# Nanobody swaps against a DUF5335 family protein

Target, a DUF5335 family protein from Blastocatellia: MTQKIQKADWADFFNRISQDFLDWETSVQVLGHDSGAQMLSEGLPFNGMTYDNKHGHNSMELNVGFGTDNHQTHNIDEPQEVAFEPNGRGPGGTLDIEDRSGNKTLVSFLHPMPMLVEYVKSEILTIG

Starting nanobody, numbered sequentially: QVQLQESGGGLVQAGGSLRLSCAASGRDISIYRMGWFRQAPGKEREFVAAISAAGGRTKYVDSVKGRFTISRDNSKNTVYLEMNSLKPEDTAVYYCGARDPSLFRGGNPDNMDYWGQGTQVTVSS

Co-folded model of the target and the binder:
Amino acid sequence: MTQKIQKADWADFFNRISQDFLDWETSVQVLGHDSGAQMLSEGLPFNGMTYDNKHGHNSMELNVGFGTDNHQTHNIDEPQEVAFEPNGRGPGGTLDIEDRSGNKTLVSFLHPMPMLVEYVKSEILTIG
Amino acid sequence: QVQLQESGGGLVQAGGSLRLSCAASGRDISIYRMGWFRQAPGKEREFVAAISAAGGRTKYVDSVKGRFTISRDNSKNTVYLEMNSLKPEDTAVYYCGARDPSLFRGGNPDNMDYWGQGTQVTVSS
């Protein structure tokens, strides 16, 4: 069931999902109001998301990737609506953030990445 | 609904070791952030350790850092707390907790949605 997240709850919600979905496989797509869909990232682990409303700011920052080698930061300026749609038959779901221009950023959390994370850890332990 | 059952508690001498287990049933815990908490007599339940659903990220309270290790084995639907160099101040009932990412609950991200019954750990001097 798709659920709209009230603006008063955005900071708590993003703090929650930054822990609940930490290192989940994540895709990020932007649906432009006047342009087509654009895949910004795919298959990268979720590192967290923040809402900054301090000192007159109104922005969100989304971080995905594997530390410094494949890290991406996606910024959303002037977010207006946040909705979350849980997967009906599996874990995870899709976060839908609409900005003031009508562009939508879709953040899909697919599943935890224990195999990829454990593979990287195993390579480090084997070398060290 | 997920049920969590702790085991492995008991009486141990200071400096000793124990391994706690938290066996889950009813649901696969592979998507849950899992944690260990403890409650000493007359005190509030306190956070001890947590592990991410993916298993690669851990968090500990400062007083147990370097002595306790949280881990998970998703194939056995079980979370562990390896406790070494135990001290009398570690005496408490230890609880396993799980956080369900499908629930929308505000507040402290270390608040758990499901709890076990607890297992007593007593460290004698």
């Amino acid at each position: 069931m798709t659920q709209k997240i009230q603006k008063a709850d955005w900071a708590d919600f993003f703090n929650r999902i930054s822990q609940d979905f930490l290192d989940w496989e994540t895709s990020v797509q932007v649906l432009g109001h006047d342009s087509g869909a654009q895949m910004l990232s795919e298959g990268l682990p979720f590192n967290g998301m923040t809402y900054d409303n301090k000192h007159g700011h109104n922005s969100m920052e989304l971080n995905v990737g594997f530390g410094t080698d494949n890290h991406q930061t996606h910024n959303i300026d002037e977010p207006q609506e946040v909705a979350f749609e849980p997967n009906g038959r599996g874990p995870g779901g899709t976060l839908d953030i609409e900005d003031r221009s009508g562009n939508k950023t879709l953040v899909s959390f697919l599943h935890p990445m224990p195999m990829l994370v454990e593979y990287v850890k195993s390579e480090i332990l084997t070398i060290g | 609904q997920v049920q969590l059952q702790e085991s492995g508690g008991g009486l141990v001498q200071a400096g000793g070791s124990l391994r706690l287990s938290c066996a889950a049933s009813g649901r696969d815990i592979s998507i849950y952030r899992m944690g260990w908490f403890r409650q000493a007599p007359g005190k509030e339940r306190e956070f001890v350790a947590a592990i991410s659903a993916a298993g690669g990220r851990t968090k500990y309270v400062d007083s147990v850092k370097g002595r306790f290790t949280i881990s998970r084995d998703n194939s056995k639907n079980t979370v562990y707390l390896e406790m070494n160099s135990l001290k009398p101040e570690d005496t408490a009932v230890y609880y396993c907790g799980a956080r369900d990412p499908s629930l929308f609950r505000g507040g402290n991200p270390d608040n758990m949605d499901y709890w076990g019954q607890g297992t007593q750990v007593t460290v004698s001097s």

All structures and outcomes come from comparing predicted interfaces, not from measurements.

## Mutant 1: p.Pro109Ser

Problem: The binder's Pro109, in CDR3, only grazes target Gln19. How does serine compare?

Solution: It comes out ahead in the prediction and becomes the reference, the design to beat. Ser109 also grazes Gln19, while binder Arg99 gains a hydrogen bond to that residue, suggesting an indirect benefit.

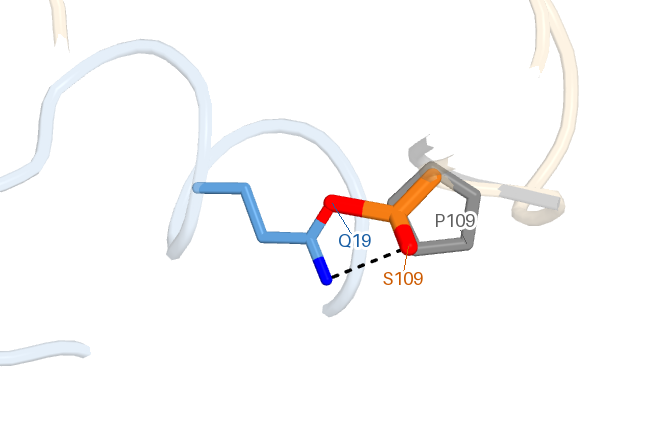
p.Pro109Ser beside target Gln19, with the old side chain gray, the new orange and the target blue. Dashes in these pictures mark polar contacts in a single prediction; only those that persist from model to model count as bonds in the text.

## Mutant 2: p.Gly56Ser

Problem: Gly56 in CDR2 makes no lasting target contact. What does serine change?

Solution: The prediction is about level, so the reference stands. Ser56 meets target Asp23 and hydrogen-bonds to it, perhaps only replacing a bond to water.

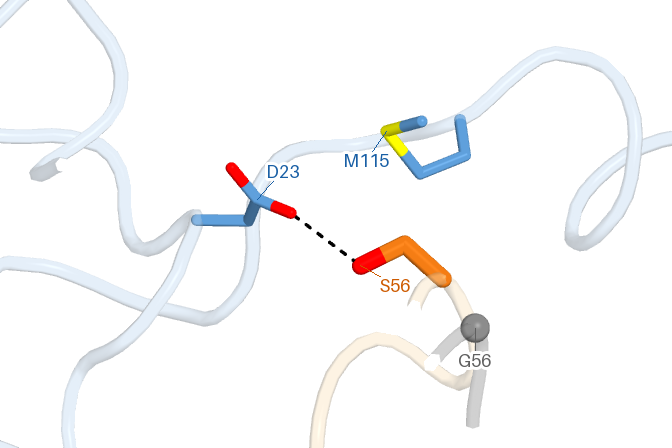
p.Gly56Ser near target Asp23 and Met115.

## Mutant 3: p.Pro101Val

Problem: Pro101 in CDR3 rests against target Phe21 and Trp24. How does valine fare?

Solution: It underperforms badly in silico and is dropped. The binder cannot be placed reliably. Proline's ring probably both shapes the loop and fits these aromatic side chains.

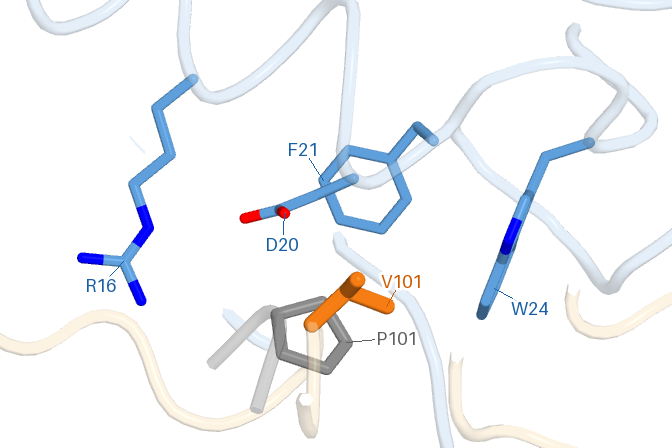
p.Pro101Val near target Phe21 and Trp24.

## Mutant 4: p.Asp100Leu

Problem: Asp100 in CDR3 hydrogen-bonds through its backbone to target Arg16. What happens with leucine?

Solution: The mutant falls far behind in the prediction, with no dependable placement, so Asp100 stays. A backbone bond alone does not explain this; aspartate may support the loop or complement Arg16's charge.

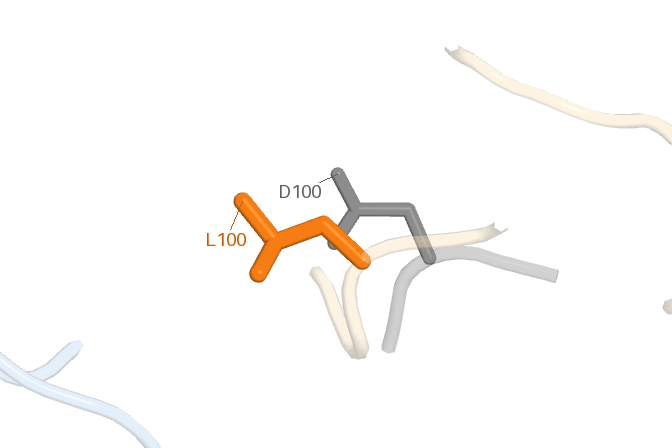
p.Asp100Leu, with no target residue near enough to draw.

## Mutant 5: p.Ala53Phe

Problem: Ala53 in CDR2 touches target Pro112. What does phenylalanine do here?

Solution: It underperforms heavily in silico and is discarded. No clear binding arrangement emerges, possibly because the ring needs more room than this spot offers.

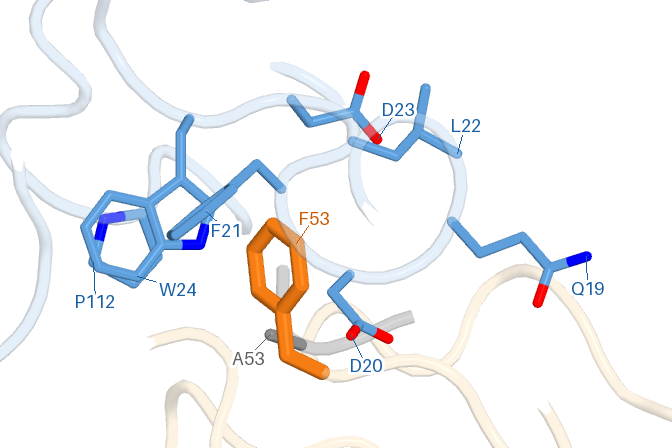
p.Ala53Phe near target Leu22, Trp24 and Pro112.

## Mutant 6: p.Pro101Ile

Problem: Binder Pro101 lies against target Phe21 and Trp24. How does isoleucine compare?

Solution: Isoleucine comes out far behind in the prediction, and proline stays. The complex is uncertain, suggesting that hydrophobicity cannot substitute for proline's geometry.

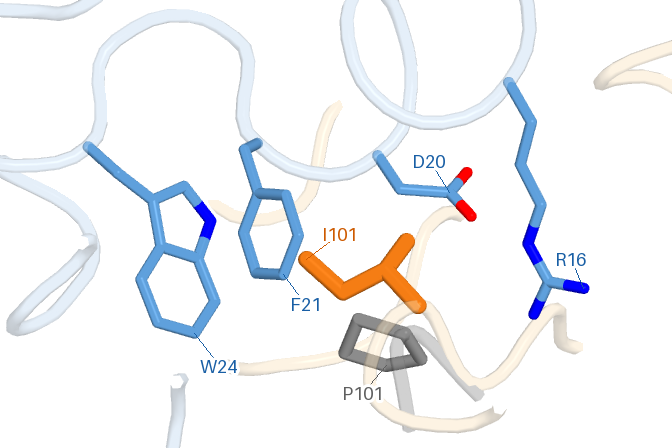
p.Pro101Ile overlaid on the reference pose, near target Phe21 and Trp24.

## Mutant 7: p.Ser102Leu + p.Leu103Arg + p.Gly106Pro

Problem: In CDR3, Ser102 and Gly106 lack stable target contacts, while Leu103's backbone hydrogen-bonds to target Arg16. What follows from leucine at 102, arginine at 103 and proline at 106?

Solution: The combination outperforms the reference in silico and replaces it. Leu102 reaches target Phe84, Pro86 and Gly92, Arg103 keeps the backbone bond, and Pro106 meets target Asp9. Added nonpolar contact and a stiffer loop may help, but no swap can be credited alone.

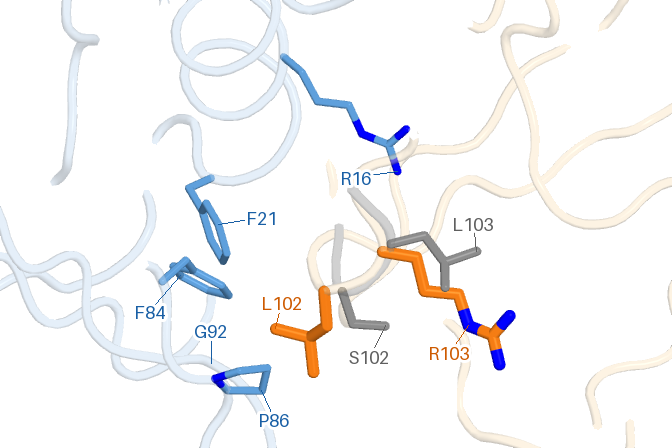
p.Ser102Leu + p.Leu103Arg near target Arg16, Phe84, Pro86 and Gly92.

## Mutant 8: p.Pro101Val

Problem: In the altered CDR3, Pro101 contacts target Asp20 and Phe21. How does valine fare in this setting?

Solution: Again it lands far behind in the prediction and is rejected. The binder has no trustworthy position, so the altered loop apparently still depends on proline.

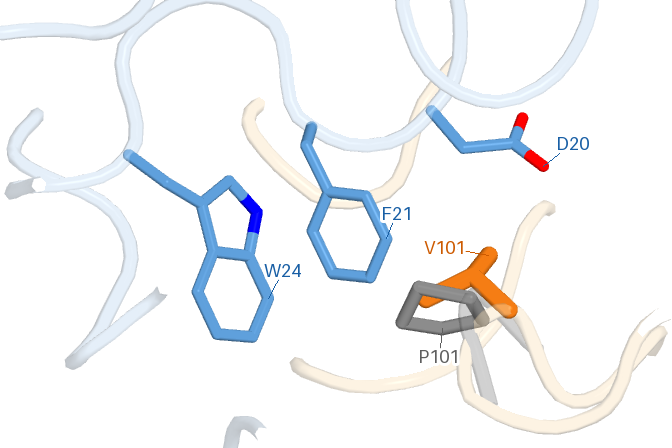
p.Pro101Val near target Asp20, Phe21 and Trp24.

## Mutant 9: p.Phe104Tyr

Problem: Phe104 in CDR3 touches target Ile5, Asp9, Asp12 and Phe13. What does tyrosine's hydroxyl change?

Solution: The designs roughly tie in silico, and Phe104 stays. Tyr104 hydrogen-bonds to target Asp12 and leans on Phe13 and Arg16. The new bond may merely offset contacts given up.

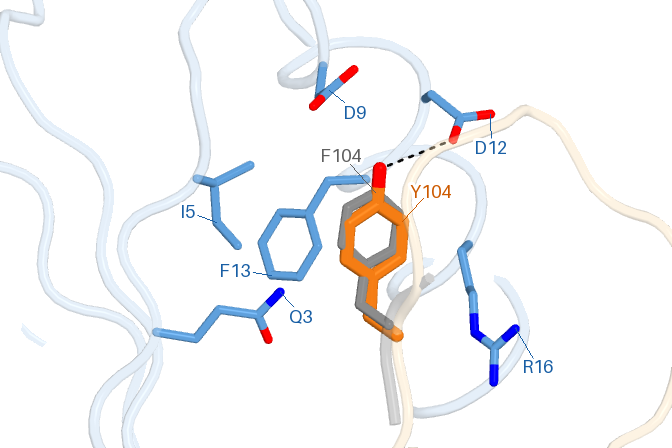
p.Phe104Tyr near target Asp12, Phe13 and Arg16.

## Mutant 10: p.Ala53Pro + p.Arg57Asp + p.Asp100Pro

Problem: In CDR2, Ala53 touches target Pro112, and Arg57 lies along target Leu22 and forms a salt bridge with Asp23. In CDR3, Asp100's backbone bonds to target Arg16. What do two prolines and a charge reversal do?

Solution: They underperform severely in silico and are dropped. No reliable complex is predicted. Asp57 could repel target Asp23, and either proline could distort its loop, but these effects cannot be separated.

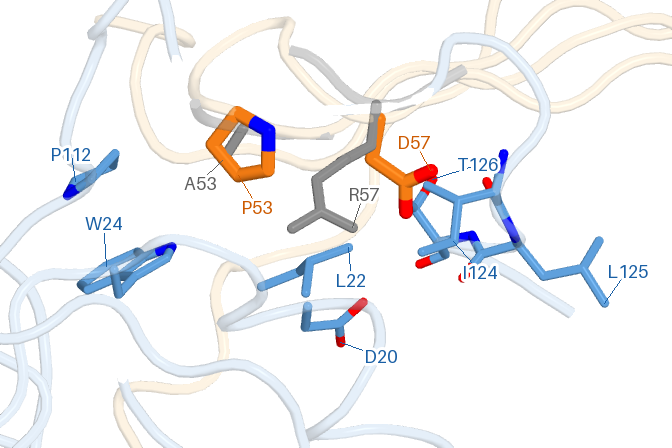
p.Ala53Pro + p.Arg57Asp overlaid on the reference pose, near target Leu22, Trp24 and Pro112.

## Mutant 11: p.Ala54Met + p.Pro101Ile + p.Phe104Asn

Problem: Ala54 in CDR2 skims target Leu22, Asp23 and Pro112 to Pro114. Binder Pro101 meets target Asp20 and Phe21, and binder Phe104 meets target Ile5, Asp9, Asp12 and Phe13. How do methionine, isoleucine and asparagine fare?

Solution: The prediction puts them far behind, leaving the reference unchanged. Placement is uncertain. Ile101 was damaging alone in an earlier reference and may suffice to explain this.

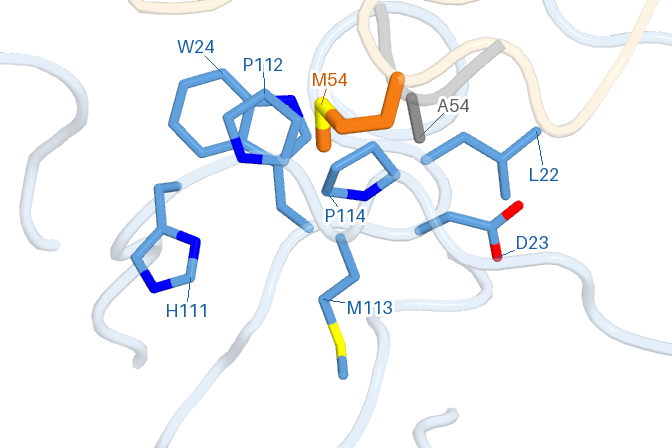
p.Ala54Met overlaid on the reference pose, near target Leu22, Asp23 and Pro112.

## Mutant 12: p.Ser109Phe

Problem: Ser109 in CDR3 now has no consistent target contact. What happens with phenylalanine?

Solution: It comes out ahead in the prediction and becomes the reference. Phe109 lies against target Asp9, Asp12, Phe13 and Arg16, and covering this helix face with a broad ring probably explains the gain. Binder Phe104 gains target Gln3 and Phe84, though binder Phe104 and Pro106 leave target Asp9, and binder Leu102 leaves target Pro86.

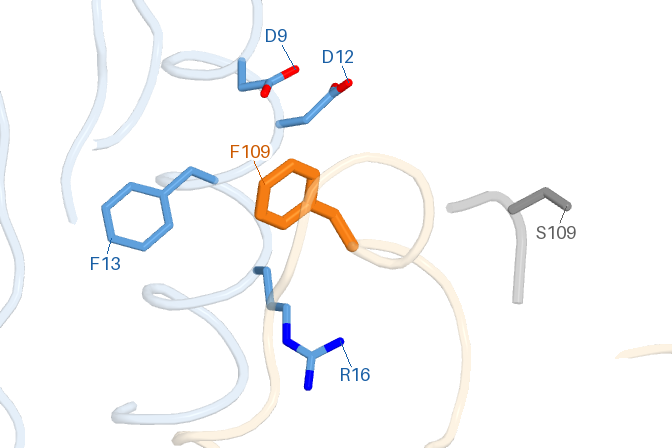
p.Ser109Phe near target Asp9, Asp12, Phe13 and Arg16, with the old binder overlaid on the new pose.

## Mutant 13: p.Ile31Phe + p.Ala54Ser + p.Pro101Ile

Problem: Ile31 in CDR1 contacts target Trp24, Pro91 and Pro112. Binder Ala54 brushes the target around Leu22 and Pro112, and binder Pro101 rests on target Phe21 and Trp24. What do phenylalanine, serine and isoleucine bring?

Solution: They underperform by a wide margin in silico and are discarded. The binder shifts: Phe31 misses target Pro112, Ser54 hydrogen-bonds to target Leu22's backbone, and Ile101 adds target Asp20. Despite further new CDR3 contacts, binder Arg33 leaves target Gln19, and binder Arg57 loses its salt bridge to target Asp23. Ile101 is again a suspect, though not isolated here.

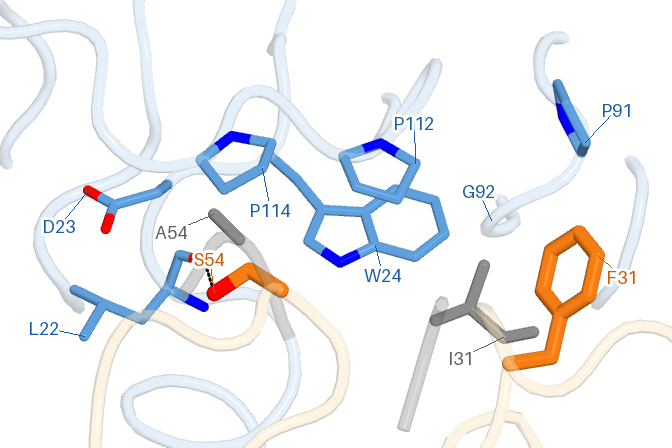
p.Ile31Phe + p.Ala54Ser near target Leu22, Trp24, Pro91 and Pro112.

## Mutant 14: p.Phe109Pro

Problem: Binder Phe109 covers target Asp9, Asp12, Phe13 and Arg16. How does the original proline compare?

Solution: Proline comes out behind in the prediction, so Phe109 stays. Pro109 merely brushes target Gln19. Among the neighboring changes, binder Phe104 trades target Gln3 and Phe84 for Asp9, and binder Arg103 replaces Asn108 in a backbone bond to target Arg16. Uncovering the helix is the likely cost.

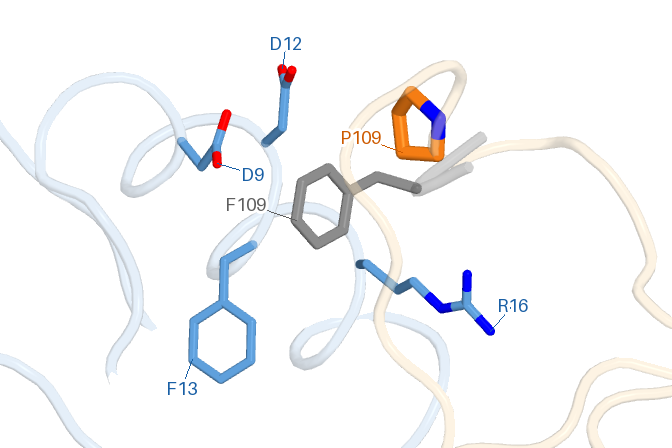
p.Phe109Pro near target Asp9, Asp12, Phe13 and Arg16.

## Mutant 15: p.Gly55Ile + p.Pro101Arg + p.Phe104Leu

Problem: Gly55 in CDR2 has no regular target partner. Binder Pro101 touches target Phe21 and Trp24, and binder Phe104 touches target Gln3, Ile5, Phe13, Arg16 and Phe84. What follows from isoleucine, arginine and leucine?

Solution: The mutant greatly underperforms in silico, and the reference holds. Its binding position is unresolved. Losing Pro101 is a plausible cause, although the other swaps may contribute.

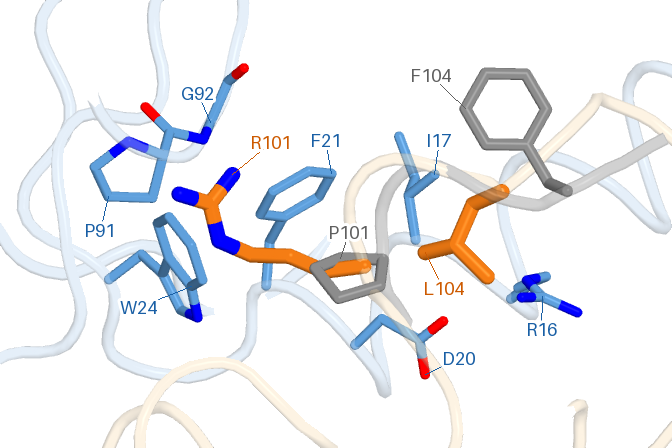
p.Pro101Arg + p.Phe104Leu overlaid on the reference pose, near target Arg16, Phe21 and Trp24.

## Mutant 16: p.Arg99Tyr

Problem: Arg99 in CDR3 forms a salt bridge with target Asp20 and hydrogen-bonds to Gln19, while lying against the target's like-charged Arg16. How does uncharged tyrosine fare?

Solution: It ends up far behind in the prediction, so Arg99 stays. No convincing complex emerges. Losing the salt bridge and hydrogen bond probably outweighs any relief from repulsion.

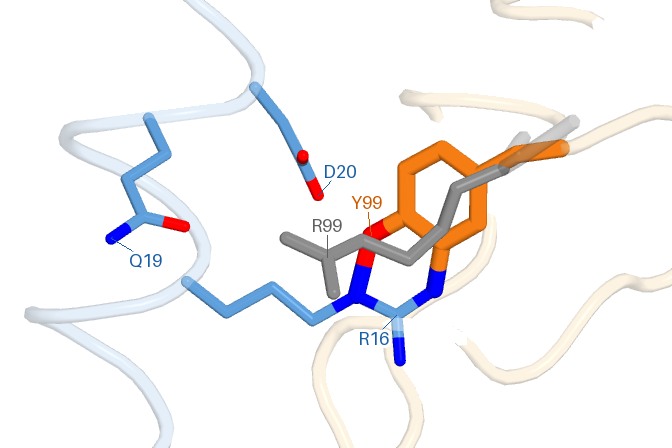
p.Arg99Tyr near target Arg16, Gln19 and Asp20.

## The resulting design

The best design is mutant 12, which comes out far ahead of the start in the prediction and has a confidently modelled interface. Relative to the start, it carries p.Ser102Leu + p.Leu103Arg + p.Gly106Pro + p.Pro109Phe.

Final nanobody: QVQLQESGGGLVQAGGSLRLSCAASGRDISIYRMGWFRQAPGKEREFVAAISAAGGRTKYVDSVKGRFTISRDNSKNTVYLEMNSLKPEDTAVYYCGARDPLRFRPGNFDNMDYWGQGTQVTVSS

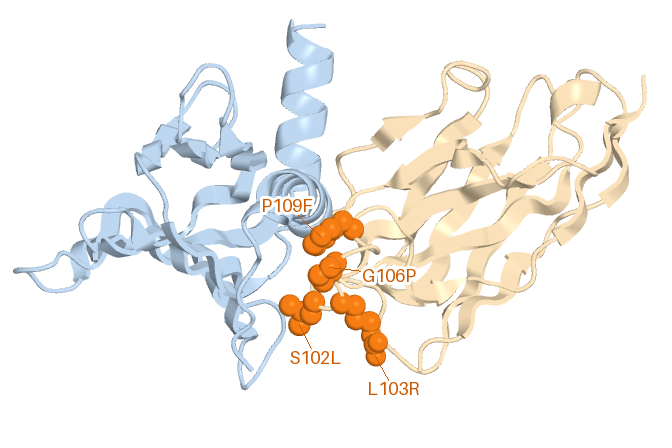
The final complex, with the target pale blue, the binder pale orange and changed side chains as orange spheres.

## What this target wants

The predictions favor a CDR3 with proline at 101, against target Phe21 and Trp24. They also favor arginine at 99, facing target Gln19 and Asp20, and aspartate at 100. Aromatic rings suit the target helix around Phe13 and Arg16: phenylalanine at binder 109 and at 104, where tyrosine did about as well in an earlier reference. Binder Leu102 adds nonpolar contact with target Phe84, though it was tested only alongside Arg103 and Pro106.

Outside CDR3, the best model keeps hydrophobic Ile31 on target Trp24, Pro91 and Pro112, Arg33 on target Gln19, and positive Arg57 paired with target Asp23.

The predictions argue against replacing binder Pro101, putting a bulky ring at 53, or trading the charges at 99 and 100 for large uncharged side chains. An extra hydrogen bond alone, as at binder 56 or 104, need not improve predicted binding.